The binding site on this target, a bacterial adenylosuccinate lyase, poses a problem of mixed chemistry. Its helices and loops present bulky aromatic rings among arginines, glutamines and histidines, so a binder must cover greasy surface while accommodating charged and polar neighbours. The binder here is a nanobody. All structures are modelled, so read every effect on binding as a prediction, not a measurement.

Target sequence: MLHRHLNHQRYTLAAIDDAIARGRWGDWAELRQAALSDPVLLDKIERVCQARTADPYAQRYHFWRHYAQQHRASA

Starting nanobody: QVQLQESGGGLVEAGGSLRLSCLGSGLSSSFFWMGWFRQAPGKEREFVASINIDTGSTNYADSVKGRFTISRDNAKNTVYLQMSSLKPEDTAVYYCAGIDRRLNNVWGQGTQVTVSS

Backbone model:
Amino acid sequence: MLHRHLNHQRYTLAAIDDAIARGRWGDWAELRQAALSDPVLLDKIERVCQARTADPYAQRYHFWRHYAQQHRASA
Amino acid sequence: QVQLQESGGGLVEAGGSLRLSCLGSGLSSSFFWMGWFRQAPGKEREFVASINIDTGSTNYADSVKGRFTISRDNAKNTVYLQMSSLKPEDTAVYYCAGIDRRLNNVWGQGTQVTVSS
């Protein structure tokens, strides 16, 4: 998984959800790097997080929702 | 074991103020994100506010913007929620939440806030 080269074309909504919910720090670092240059991926991240507000993993989704919003504002 | 402990809950009149505290213990310096959720009777748990421990960046639910302020004291490993202009609809159990640097989700036990009219 750490050597997998993921980009916005390969980040489905399910893959994003999996990375946020069950990813390790390396998976989070890869998602962050891919998202820095890709407003489409930031939008997908925000969509995934909005669907999960009642989830017991809501902490992670609130972190990522805020991350996506902050980077869209600075773009 | 990493733990979160809330304090500062209680009964307060509408329009009043209250400050909640959340203390991290055990491996207490290990959080990079901390926040507050609340759950009113018969409702689902909802996000209130959060802070990135490293950058200080804050985020708030629309229902509390302008009334609640989250802050931190790194030396005490404590996060605060300053609540002002309290309304009866703010009545809930408030839970501290954290993400540690190993990406574990950590929850406190909750503290009751009751706002009387």

Residues are numbered sequentially along each chain, with no antibody numbering scheme. Every replacement is in the nanobody, and each mutant is built from, and compared with, the best design so far.

## Mutant 1: CDR1 and CDR3

Could p.Phe32Arg with p.Asn105Asp cost the binder some of its grip on the target?

Prediction: Yes, the grip loosens greatly, and the starting design stays. Binder Phe32 originally rests against target Trp25, Trp28 and Phe63, and binder Asn105 against target Gln59. The mutant has no reliable pose. A charged arginine may suit that aromatic patch poorly, but the replacements cannot be judged separately.

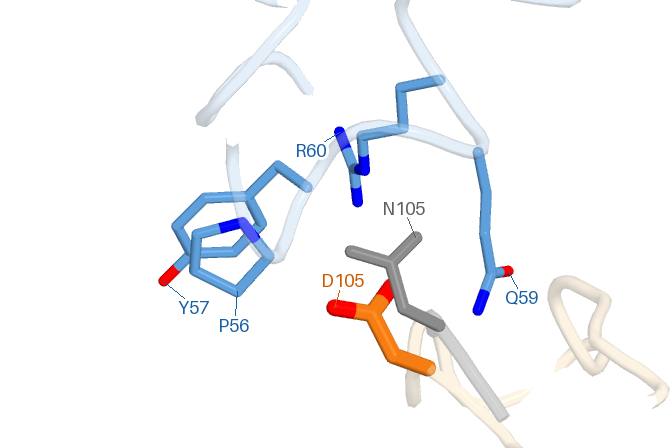
The p.Asn105Asp site near target Gln59 and Arg60, with the mutant laid onto the earlier pose; in close-ups the old side chain is gray, the new one orange and the target blue. These views use one predicted model apiece and draw its polar contacts as dashes; the text follows the consensus of the predictions, so the two can differ.

## Mutant 2: Within CDR3

What consequence do p.Leu103Trp and p.Asn105Val have for binding?

Prediction: Binding becomes much weaker, and neither is kept. Binder Leu103 lies against target Arg24, Trp25 and Trp28, its backbone hydrogen-bonded to Arg60. The mutant cannot be placed with confidence. Tryptophan may be too bulky here, or valine at 105 a poor neighbour for the target's polar Gln59.

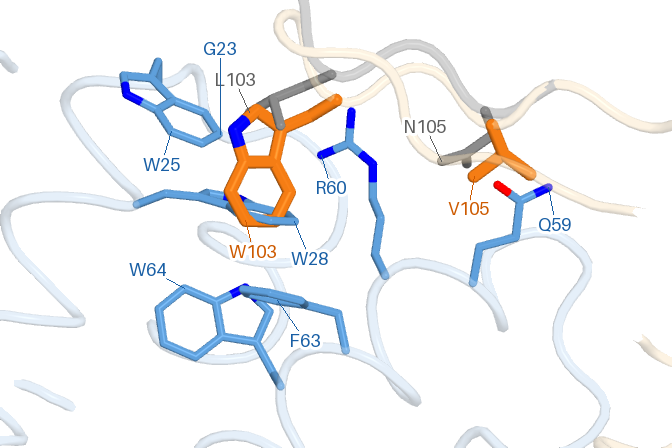
The p.Leu103Trp and p.Asn105Val mutant laid onto the earlier pose, near target Trp25, Trp28, Gln59 and Arg60.

## Mutant 3: CDR2 and CDR3

What is your verdict on p.Asn52Asp with p.Arg102Gly: a help, a hindrance, or neither?

Prediction: A large help, and both are carried forward. Binder Asn52 only grazes target Phe63, whereas Asp52 forms a salt bridge with target Arg32. Position 102 has no steady contact before or after.

The pose also shifts. Binder Phe32 leaves target Phe63 and gains Ala29 and Arg32, binder Trp33 trades target Gln59 for Trp28, and binder Phe47 leaves target His62. The salt bridge is an appealing explanation, but removing a positive charge near an arginine-rich site could also contribute.

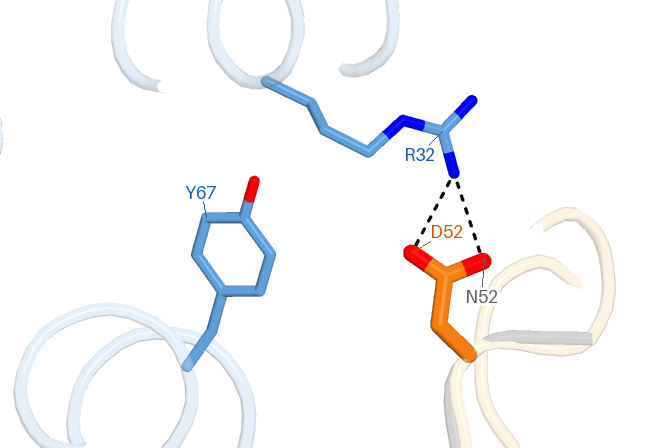
The p.Asn52Asp site near target Arg32 and Tyr67, with the old binder laid onto the new pose.

## Mutant 4: Position 57

Could p.Ser57Gly loosen the binder's grip?

Prediction: No, the grip stays about as before, and serine remains. Binder Ser57, in CDR2, merely brushes target Gln70 and His71, and glycine makes no lasting contact. There seems to be little here to lose.

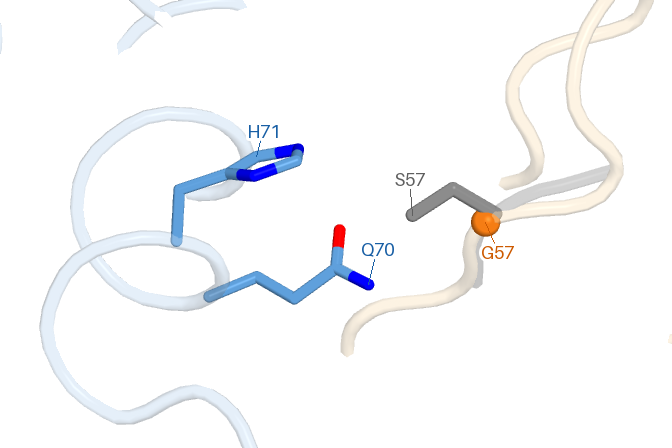
The p.Ser57Gly site beside target Gln70 and His71.

## Mutant 5: Position 105

What does p.Asn105Asp do to binding on its own?

Prediction: Binding becomes stronger, and this mutant is now the best design so far. Like asparagine, Asp105 in CDR3 sits against target Gln59, but it adds a hydrogen bond to that residue's backbone and a salt bridge with target Arg60. Nearly the same shape now carries a complementary charge. This points to p.Phe32Arg as the trouble in mutant 1, although the background differs.

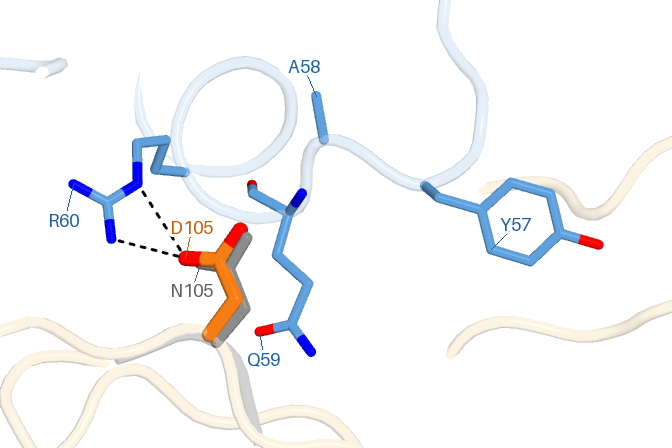
The p.Asn105Asp site beside target Gln59 and Arg60.

## Mutant 6: Position 50

Is p.Ser50Met a help, a hindrance, or neither?

Prediction: A help, and it is kept. Binder Ser50, in CDR2, contacts target Phe63, while methionine reaches His66 as well. Its long, flexible, nonpolar side chain probably covers these rings better. Elsewhere, binder Ala97 gains contact with target Phe63, and binder Asp105 settles against target Arg60 while losing its hydrogen bond to the Gln59 backbone.

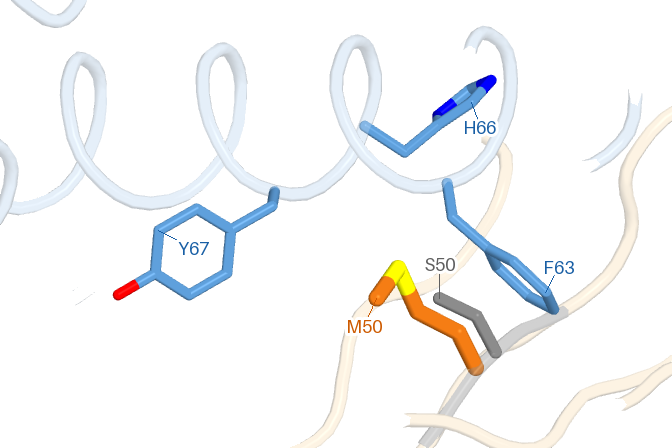
The p.Ser50Met site beside target Phe63, His66 and Tyr67.

## Mutant 7: Positions 59 and 99

Could p.Asn59Asp with p.Ile99Leu cost the binder some grip?

Prediction: Yes, a great deal, and both are dropped. Binder Asn59, in CDR2, lies against target His66 and Gln70, while Ile99, in CDR3, nestles against target Trp28, Arg60 and Phe63. No trustworthy pose emerges for the mutant. A carboxylate without a firm positive partner could be costly, as could altered branching at 99.

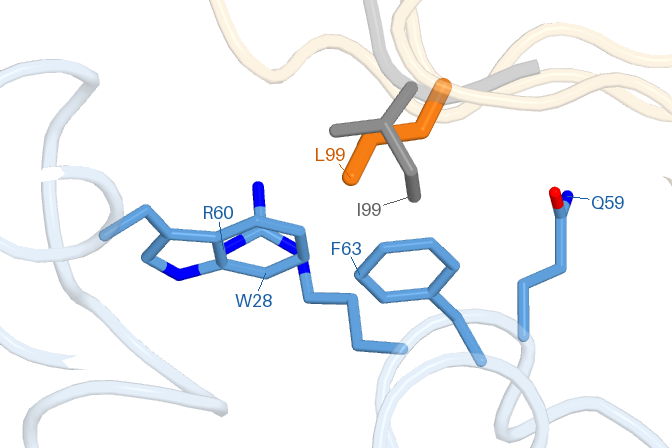
The p.Ile99Leu site among target Trp28, Gln59, Arg60 and Phe63.

## Mutant 8: Positions 52 and 54

What consequence do p.Asp52Asn and p.Asp54Ser have for binding?

Prediction: Binding becomes far weaker, so the aspartates stay. Each of these CDR2 residues forms a salt bridge with target Arg32. With both neutralised, the model finds no convincing pose, which suggests that this arginine needs a negative partner.

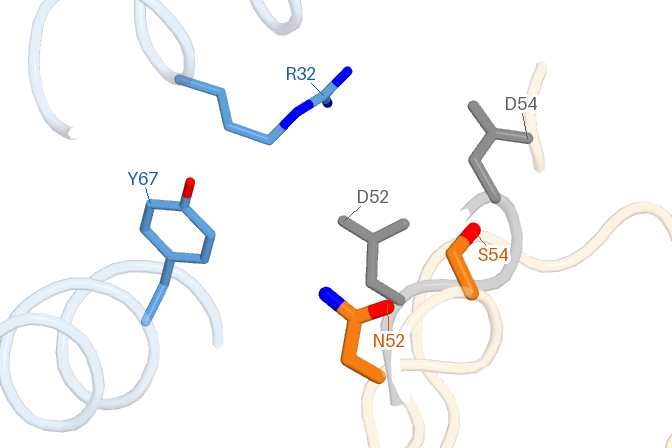
The p.Asp52Asn and p.Asp54Ser sites near target Arg32 and Tyr67.

## Mutant 9: Position 58

What is your verdict on p.Thr58Gln?

Prediction: Neither help nor hindrance, really, and threonine stays. Binder Thr58, in CDR2, makes a backbone hydrogen bond to target Gln70, which glutamine only skims. That bond appears dispensable.

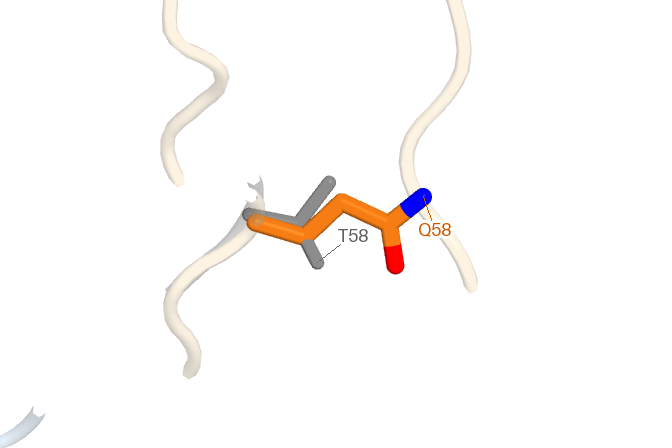
The p.Thr58Gln site, with no target residue close enough to be drawn.

## Mutant 10: Position 54

Could p.Asp54Thr weaken the binder's hold?

Prediction: No, the hold is about the same, and the replacement is not adopted. Threonine gives up the salt bridge from binder Asp54 to target Arg32 and makes no steady contact. Binder Asp52 is still present and apparently suffices. Mutant 8 therefore probably suffers from losing Asp52, or from losing both charges together.

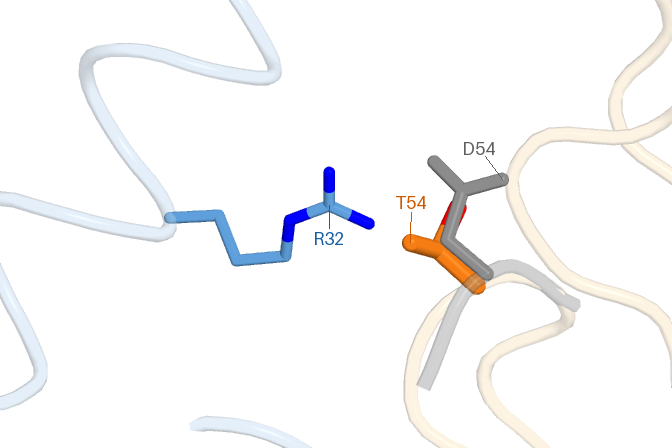
The p.Asp54Thr site near target Arg32.

## Mutant 11: Position 59

What consequence does p.Asn59Arg have for binding?

Prediction: Essentially none, and asparagine stays. Arginine lies against the same target residues, His66 and Gln70, and binder Asp105 gains a hydrogen bond to the backbone of target Arg60, without evident benefit. Position 59 thus accepts a long, positive side chain, which does not tell us whether it accepts a negative one.

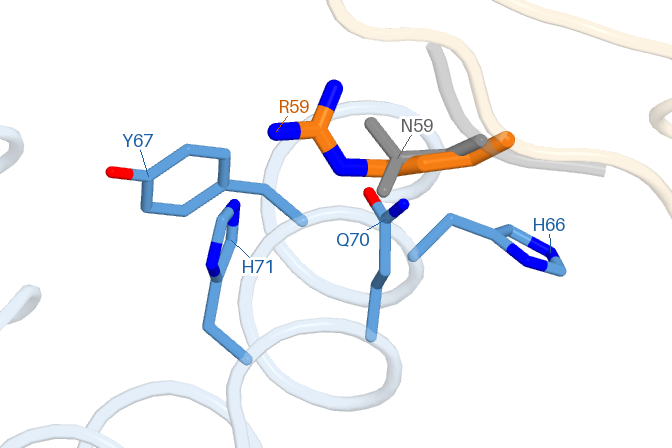
The p.Asn59Arg site beside target His66 and Gln70.

## Mutant 12: Positions 99 and 105

Are p.Ile99Leu and p.Asp105Asn a help, a hindrance, or neither?

Prediction: A hindrance, and neither is kept. Leu99 retains isoleucine's contacts with target Trp28, Arg60 and Phe63. Asn105 still touches target Gln59 but loses Arg60, salt bridge included. Binder Phe37 also leaves target Gln59, and binder Thr58 loses its backbone bond to target Gln70.

Undoing mutant 5 plausibly explains the decline, though leucine may contribute. Since a pose survives with Leu99, mutant 7 more likely suffers from Asp59 or from the combination.

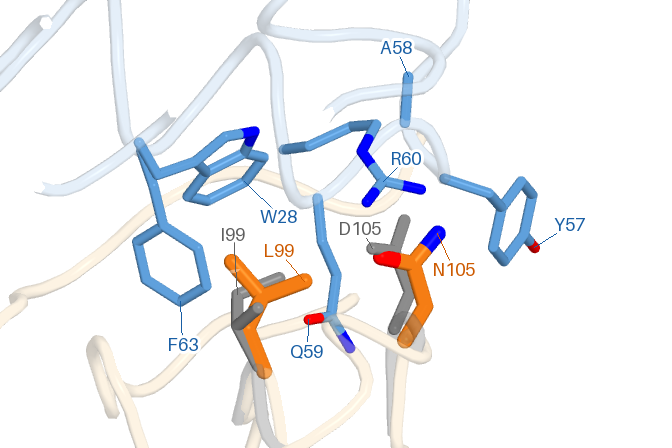
The p.Ile99Leu and p.Asp105Asn sites near target Trp28, Gln59, Arg60 and Phe63.

## Mutant 13: Position 98

Could p.Gly98Leu cost the binder some of its grip?

Prediction: Yes, the grip loosens sharply, and glycine stays. Either residue at this CDR3 position makes only glancing contact with target Gln59 and Phe63. Binder Phe47 loses target Phe63, and binder Asp105 no longer rests against target Arg60. Meanwhile, binder Asn59 gains a hydrogen bond to target His66, and binder Ile99 reaches target Gln59. These exchanges hardly explain so large a loss; the loop may need glycine's small size or backbone freedom.

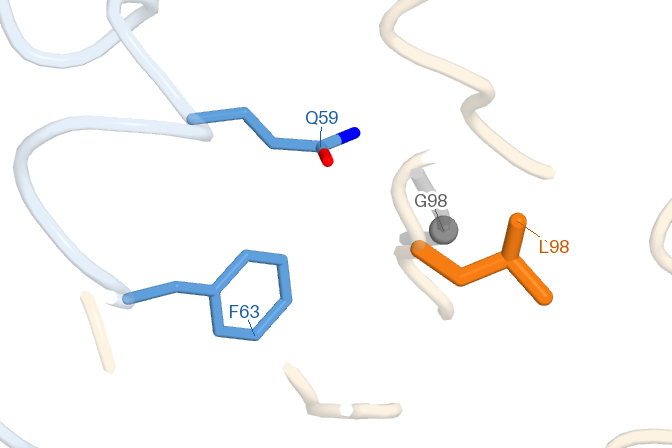
The p.Gly98Leu site near target Gln59 and Phe63.

## Mutant 14: Positions 32 and 106

What do p.Phe32Glu and p.Val106Leu do to binding?

Prediction: Binding becomes much weaker, and both are discarded. Binder Phe32, in CDR1, covers target Trp25, Trp28, Ala29 and Arg32. Glutamate instead hydrogen-bonds to Trp25 and forms a salt bridge with Arg32, while binder Asp52 and Asp54 lose their bridges to that arginine. Leu106, in CDR3, keeps valine's backbone bond to target Gln59. Binder Asn59 gains a hydrogen bond to target His66, and Asp105 packs less against target Arg60.

The glutamate seems to sacrifice aromatic packing merely to displace existing charge partners, though Leu106 cannot be cleared.

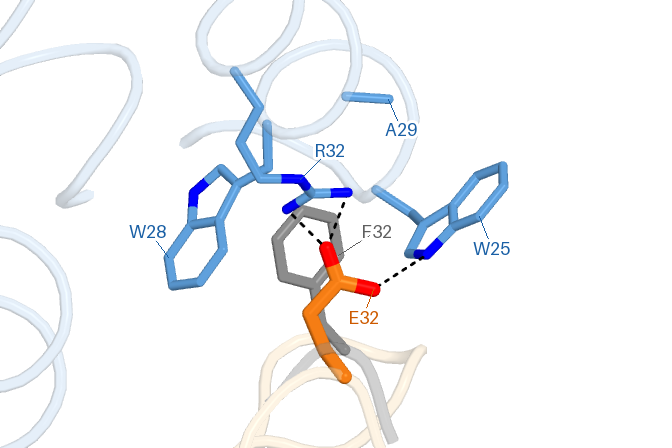
The p.Phe32Glu site among target Trp25, Trp28, Ala29 and Arg32.

## Mutant 15: Positions 32 and 97

What is your verdict on p.Phe32Tyr with p.Ala97Leu?

Prediction: A severe hindrance, so the best design so far stands. Binder Phe32 occupies the patch around target Trp25 and Trp28, and Ala97, in CDR3, fits against target Gln59 and Phe63. The mutant's pose is too uncertain to read. Either the added hydroxyl or the larger leucine could crowd a close fit.

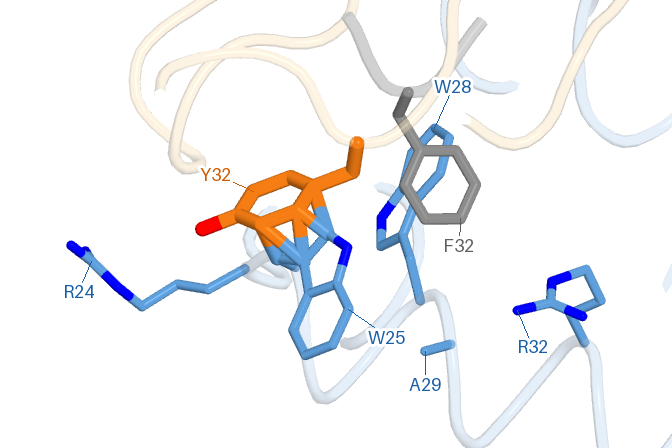
The p.Phe32Tyr site among target Trp25, Trp28, Ala29 and Arg32.

## Mutant 16: Position 30

Could p.Ser30Gly loosen the grip?

Prediction: No, it stays much as before, and serine is retained. Binder Ser30, in CDR1, scarcely reaches target Trp25, and glycine has no stable contact. This side chain seems peripheral.

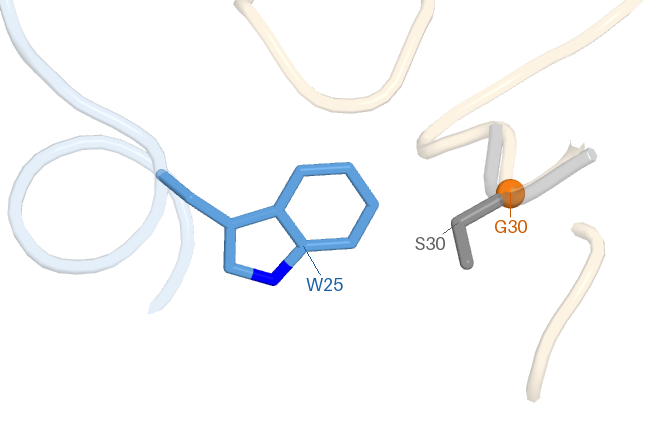
The p.Ser30Gly site near target Trp25.

## What the target wants

The best design overall is mutant 6, carrying p.Ser50Met, p.Asn52Asp, p.Arg102Gly and p.Asn105Asp. It has a confidently modelled interface and is predicted to bind far better than the starting nanobody.

Final sequence: QVQLQESGGGLVEAGGSLRLSCLGSGLSSSFFWMGWFRQAPGKEREFVAMIDIDTGSTNYADSVKGRFTISRDNAKNTVYLQMSSLKPEDTAVYYCAGIDRGLNDVWGQGTQVTVSS

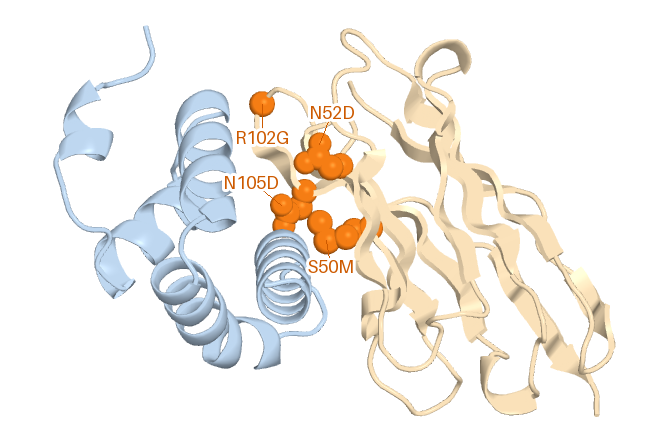
The whole final complex, with the target pale blue, the binder pale orange and side chains that differ from the start as orange spheres.

The predictions favor well-placed negative charges: binder Asp105 for target Arg60, and binder Asp52 for target Arg32. The evidence for Asp105 is cleaner, because Asp52 arrives together with Gly102.

They also favor nonpolar cover for the target's rings. Binder Met50 spans target Phe63 and His66, while binder Phe32, Trp33, Ile99 and Leu103 gather around target Trp28. Framework Phe37, Phe47 and Trp107 extend the interface, and binder Val106 holds target Gln59 through its backbone. Binder positions 30, 54, 57 and 58 tolerate the single replacements tried, and 59 tolerates arginine.

The predictions argue against bulk at binder position 98 and against neutralising Asp105, or Asp52 and Asp54 together. Replacing Phe32, enlarging Ala97 or Leu103, and placing aspartate at 59 also look risky, although each appears only alongside another replacement.